Side-chain swaps in a minibinder against a molybdopterin synthase subunit

The target is the bacterial molybdopterin synthase sulfur carrier subunit.

Target sequence: MKITVKLFATLREGRGKIIEMECKEGKKIREILHDLKIEEKEVAILLKNGISSKMDVVPSCGDYLSIFPPVGGG

Starting binder sequence: NNEPEIGISPAEFQRQAAELDGQLDDLEELIAGDKRLRRVLKRVRRKIERRLKKRQLRAAKRLMRRMMAALSGDDSAYAALMAEIN

Every structure and binding outcome described here comes from computation, not from experiment.

1. The first design swaps Glu19→Asp in the binder's helix 1, where the glutamate has no lasting contact with the target. The variant is predicted to bind about as strongly as the start, which remains the working design. Asp19 finds no steady partner either, so the shorter acid presumably has little to lose or gain.

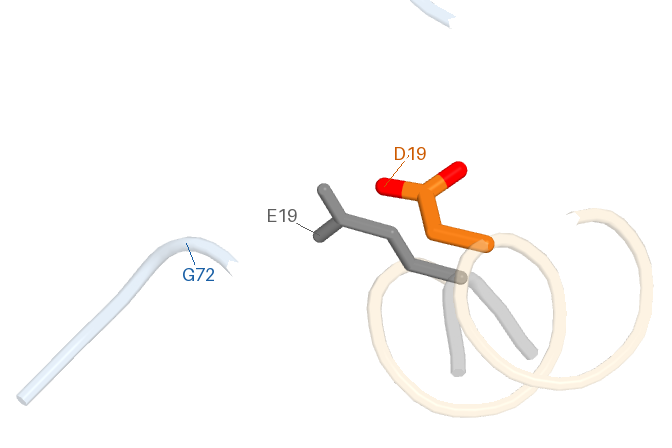
Binder Glu19→Asp near target Gly72, with the old side chain in gray, the new one in orange and the target in blue. The close-ups each come from a single predicted structure, whose polar contacts are dashed; only those that persist from model to model count as bonds in the text.

2. Ser72→Asn changes a helix 3 residue that hydrogen-bonds to the backbone of target Ala44 and, through its own backbone, to target Ser52. The prediction is a large improvement, and this becomes the working design. Asn72 gives up the Ser52 bond but bonds to the target backbone at Ala44 and Leu46 while resting against Ile45. Binder Gln23 also gains a bond to the backbone of target Pro70. The longer amide likely reaches backbone groups that a serine hydroxyl cannot span.

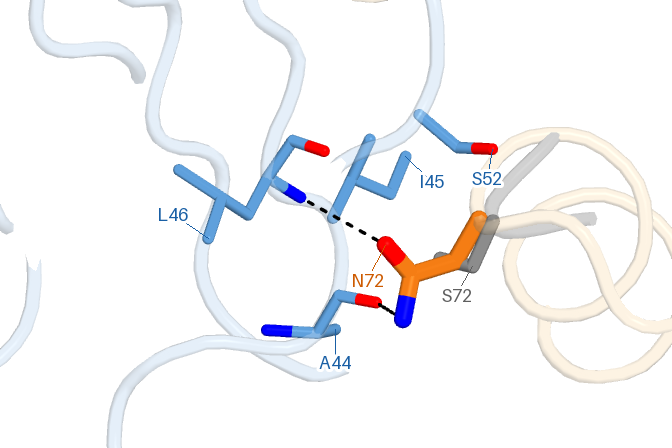
Binder Ser72→Asn beside target Ala44, Ile45, Leu46 and Ser52.

3. Leu30→Ser replaces a helix 1 leucine nestled among target Phe8, Ile45 and Leu47. If we introduce this swap, we can expect much looser binding, so Leu30 stays. Ser30 touches only target Phe68. Binder Glu29 loses target Lys6 and Phe8, binder Gln23 trades its Pro70 bond for contact with target Ala9, and binder Ala32 meets target Gly50. A small polar residue probably leaves the hydrophobic patch unfilled and lets the binder shift.

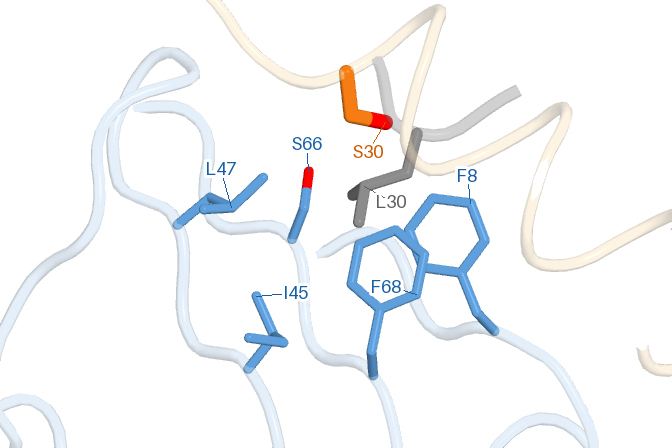
Binder Leu30→Ser among target Phe8, Ile45, Leu47, Ser66 and Phe68.

4. Gln23→Met alters the helix 1 residue that hydrogen-bonds to the backbone of target Pro70. With methionine in place, predicted binding rises, and the swap joins the working design. Met23 lies against target Phe68 and Val71. Elsewhere, binder Asp26 picks up a bond to the backbone of target Ala9, while binder Met68 loses touch with target Val71. Covering this nonpolar surface appears to be worth more than the glutamine's hydrogen bond.

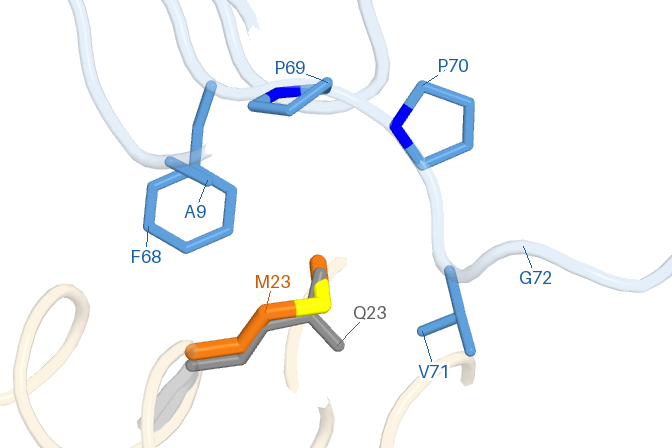
Binder Gln23→Met with target Ala9 and the stretch from Phe68 to Gly72.

5. Ala70→Phe puts an aromatic ring at a helix 3 position with no stable target contact. Modelled binding holds steady, and the working design keeps its alanine. Phe70 does not engage the target either, which suggests that added hydrophobic bulk needs a surface within reach to be useful.

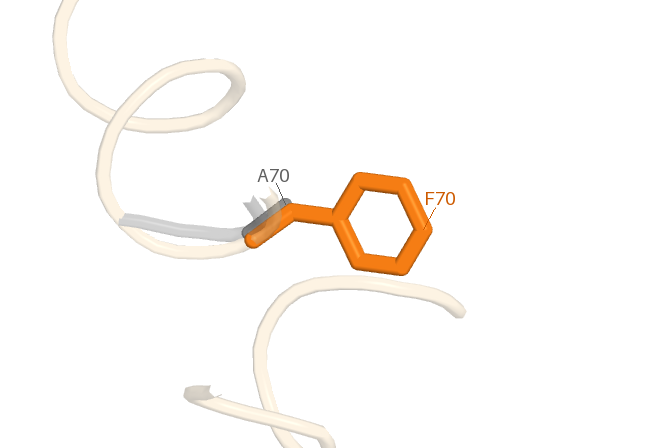
Binder Ala70→Phe, with no target residue near enough to draw.

6. Asp74→Asn removes a charge from a binder loop residue that has no regular partner on the target. The variant is expected to bind about as strongly as the working design and is not carried forward. Asn74 is likewise unengaged. Binder Lys61 gains a hydrogen bond to the backbone of target Gly73, but with no evident benefit.

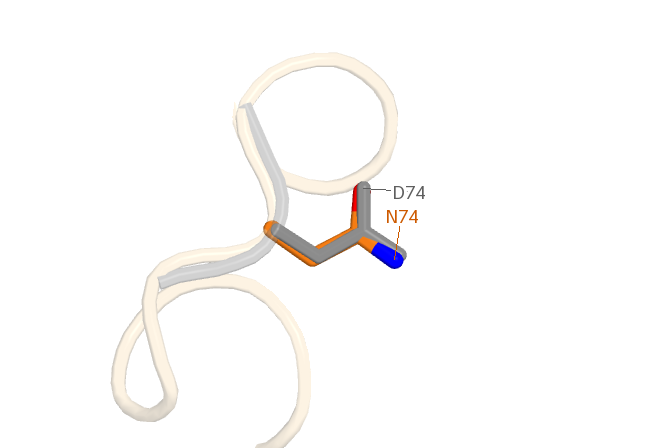
Binder Asp74→Asn, too far from the target for any of its residues to appear.

7. Leu27→Val shortens a helix 1 side chain that leans on target Phe68. The computed result is an impairment, and Leu27 is retained. Val27 still touches the same ring, so the contacts alone do not explain the drop. Valine may fit less snugly, and its branching next to the backbone is generally less comfortable in a helix.

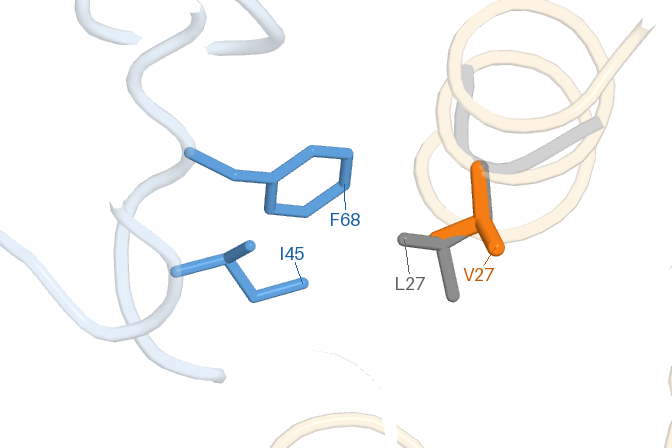
Binder Leu27→Val near target Ile45 and Phe68.

8. This design pairs Leu20→Met in helix 1 with Arg65→Met in helix 3. Leu20 only grazes target Val71, while Arg65 lies against it. If we make both swaps, the predicted result is looser binding, and neither is kept. Met20 has no persistent contact, and Met65 still meets target Val71. Losing the leucine's light touch or the arginine's charge could matter, but their effects cannot be separated here.

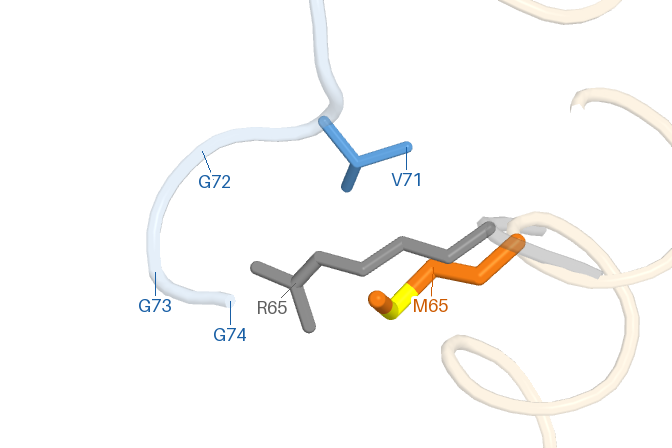
Binder Arg65→Met alongside target Val71, Gly72, Gly73 and Gly74.

9. Glu19→Lys reverses the charge of a helix 1 residue that, in the working design, just brushes target Gly72. With lysine in place, computed binding stays level, so Glu19 remains. Lys19 makes no lasting contact. Together with design 1, this suggests that neither length nor charge matters much at this peripheral position.

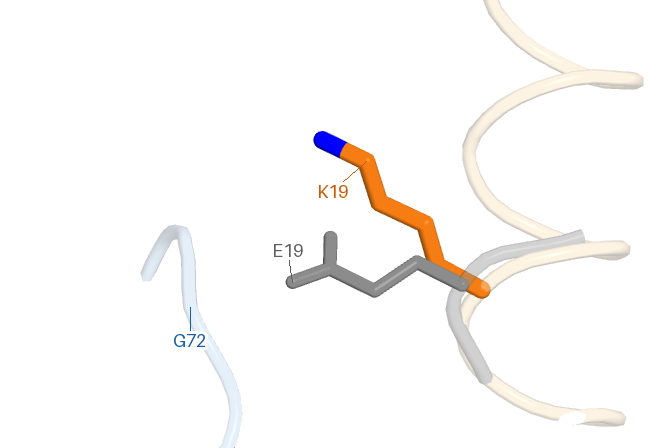
Binder Glu19→Lys near target Gly72.

10. Leu30→Trp enlarges the helix 1 residue seated against target Phe8, Ile45 and Leu47. Predicted binding deteriorates sharply relative to the working design, and the swap is dropped. The variant cannot be placed reliably on the target, so its contacts are unknown. Tryptophan is probably too bulky, just as serine was probably too small and polar, which points to a site suited to a medium-sized hydrophobic side chain.

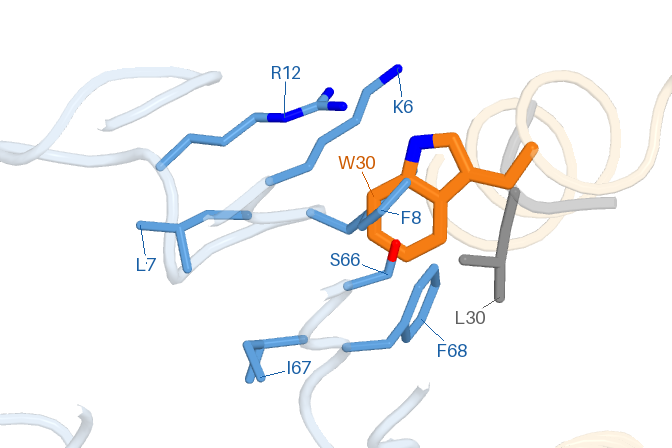
Binder Leu30→Trp laid onto the earlier design's pose, with nearby target residues including Lys6, Phe8, Arg12 and Phe68.

11. Glu29→His in helix 1 comes with Leu71→His in helix 3. Glu29 forms salt bridges with target Lys6 and Arg12 and touches Phe8, while binder Leu71 rests on target Ile45. This variant is predicted to bind far less strongly, leaving the working design unchanged. No trustworthy bound arrangement emerges. Histidine offers neither glutamate's negative charge nor leucine's nonpolar surface, so either swap, or both, could be responsible.

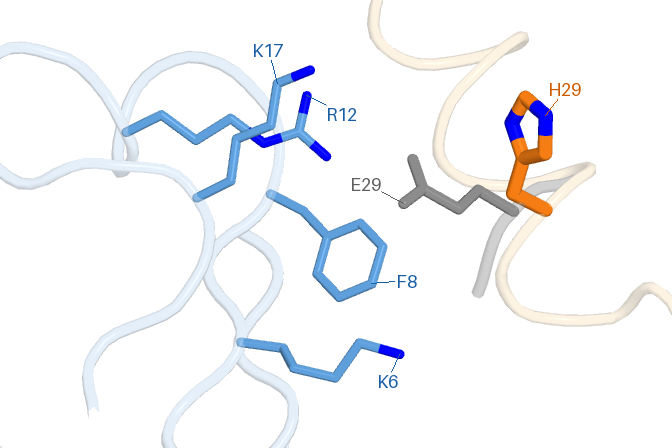
Binder Glu29→His with target Lys6, Phe8, Arg12 and Lys17.

12. Leu20→Asp and Asp26→Gly both fall in helix 1. Leu20 skims target Val71, whereas Asp26 forms a salt bridge with target Arg12, bonds to the backbone of Ala9, and touches Phe8 and Phe68. The pair is modelled as a severe impairment and is set aside. Where this variant would sit is uncertain. Glycine removes the side chain that made those contacts and may loosen the helix, but a new charge near target Val71 could also contribute.

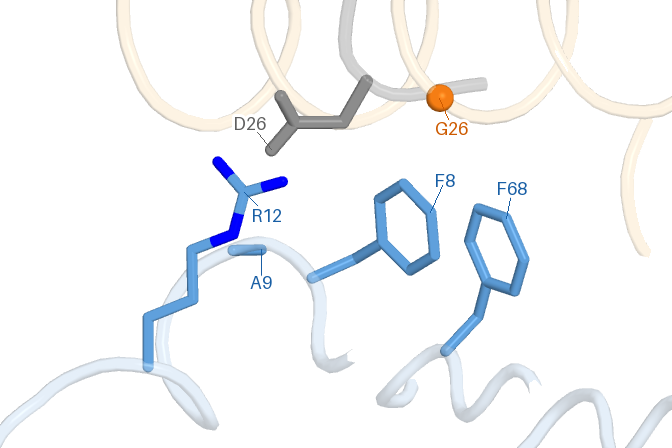
Binder Asp26→Gly with target Phe8, Ala9, Arg12 and Phe68.

13. Asn72→Leu replaces the helix 3 amide that bonds to the target backbone at Ala44 and Leu46 and touches Ile45. If we introduce leucine, we can expect much looser binding, so Asn72 stays. Leu72 keeps the contact with target Ile45 but makes no hydrogen bonds there, and binder Met68 loses target Pro70. Since leucine and asparagine are similar in size, the amide's bonding is likely what matters, in keeping with its advantage over serine.

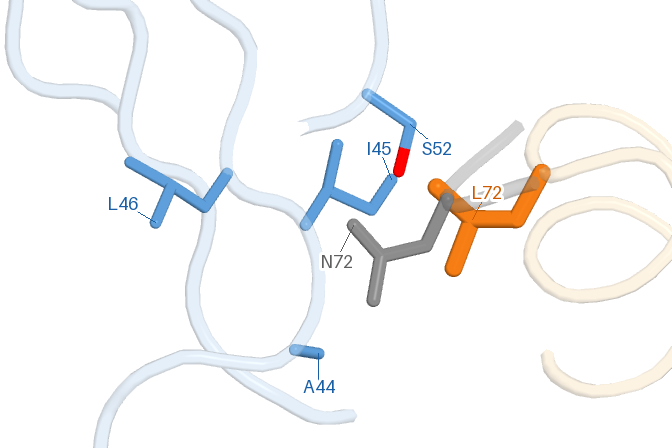
Binder Asn72→Leu beside target Ala44, Ile45, Leu46 and Ser52.

14. This design combines Met68→Phe in helix 3 with Gly73→Asn in the following binder loop. Met68 contacts target Ile45, Phe68 and Pro70, and the glycine lightly touches target Ser52. With both in place, predicted binding falls steeply, and neither is adopted. The new ring adds target Ala44 and Val71 to its contacts, Asn73 still only brushes Ser52, and binder Arg65 bonds to the backbone of target Val71. However, binder Asn72 loses its contact with target Ile45 and its bond to Leu46. Either the rigid ring or the loss of a flexible glycine may displace Asn72, outweighing the added contacts.

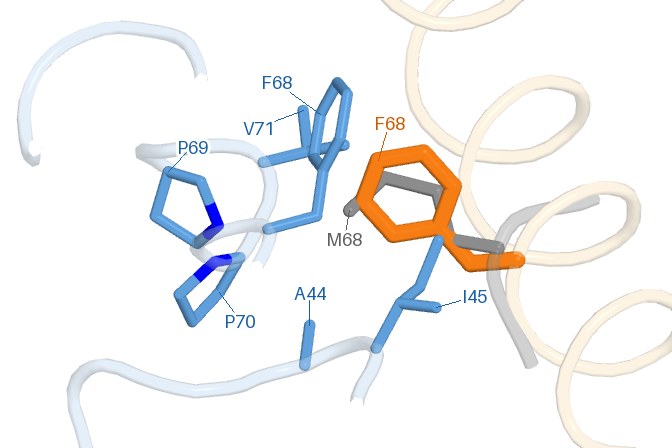
Binder Met68→Phe among target Ala44, Ile45 and the stretch from Phe68 to Val71.

15. Leu71→Val in helix 3 is paired with Leu81→Ile in helix 4. Leu71 sits against target Ile45, and Leu81 has no steady contact. Modelled binding improves, and both swaps enter the working design. The binder's new Val71 still meets target Ile45, and Ile81 stays out of the interface. Binder Leu30 now reaches target Phe68, and binder Arg65 bonds to the backbone of target Val71. A smaller residue at binder position 71 may let the helices settle closer, but neither swap is tested alone, so neither can take the credit.

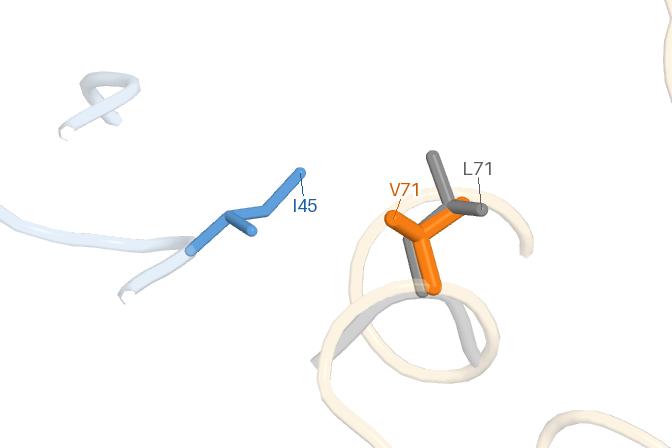
Binder Leu71→Val next to target Ile45.

16. Met23→Gln in helix 1 comes with Ala79→Asp in helix 4. Met23 covers target Phe68 and Val71, while Ala79 has no lasting target contact. The variant is predicted to bind less strongly, and the working design stands. Gln23 bonds to the backbone of target Pro70 again, Asp79 finds no partner, and target Val71 loses its contact with binder Leu20 and its backbone bond from binder Arg65. Design 4 makes the lost methionine the likely cause, although Asp79 may share in the effect.

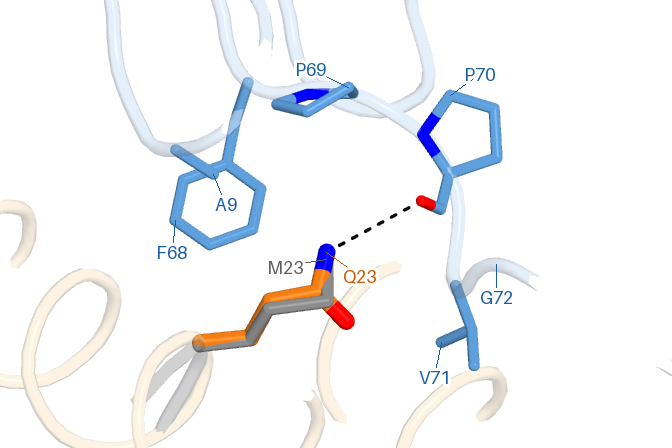
Binder Met23→Gln with target Ala9 and the stretch from Phe68 to Gly72.

Design 15 ranks highest in the series. It carries Gln23→Met, Leu71→Val, Ser72→Asn and Leu81→Ile, and is predicted to bind far better than the start, with a confidently modelled interface.

Final binder sequence: NNEPEIGISPAEFQRQAAELDGMLDDLEELIAGDKRLRRVLKRVRRKIERRLKKRQLRAAKRLMRRMMAAVNGDDSAYAAIMAEIN

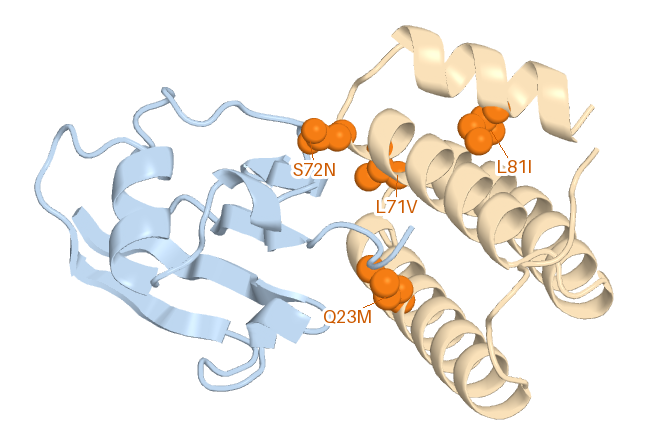
The whole final complex, with the target in pale blue, the binder in pale orange and the side chains that differ from the start as orange spheres.

The predictions favor a binder whose helices 1 and 3 cover target Phe8, Ile45, Leu47, Phe68, Pro70 and Val71 with well-fitted nonpolar side chains. On the binder, that means leucine at 30 and 27 and methionine at 23, each supported by a single swap. Binder Leu20, Met64, Met68 and Val71 complete this surface, although Met64 is untested and the others change only in pairs.

Around that patch, the predictions favor precisely placed polar groups, most clearly binder Asn72, which bonds to the target backbone at Ala44 and Leu46. Binder Asp26 pairs with target Arg12, binder Glu29 with target Lys6 and Arg12, and binder Lys61 and Arg65 bond to the backbone of the target's tail, though no design isolates their contributions.

The swaps tried at binder positions 19, 70 and 74 make little predicted difference. The choices to avoid are a small polar or very bulky residue at 30, valine at 27, and loss of the amide at 72. Paired swaps also argue for caution about removing the acids at 26 and 29, or placing an aromatic ring at 68 or a polar residue at 71.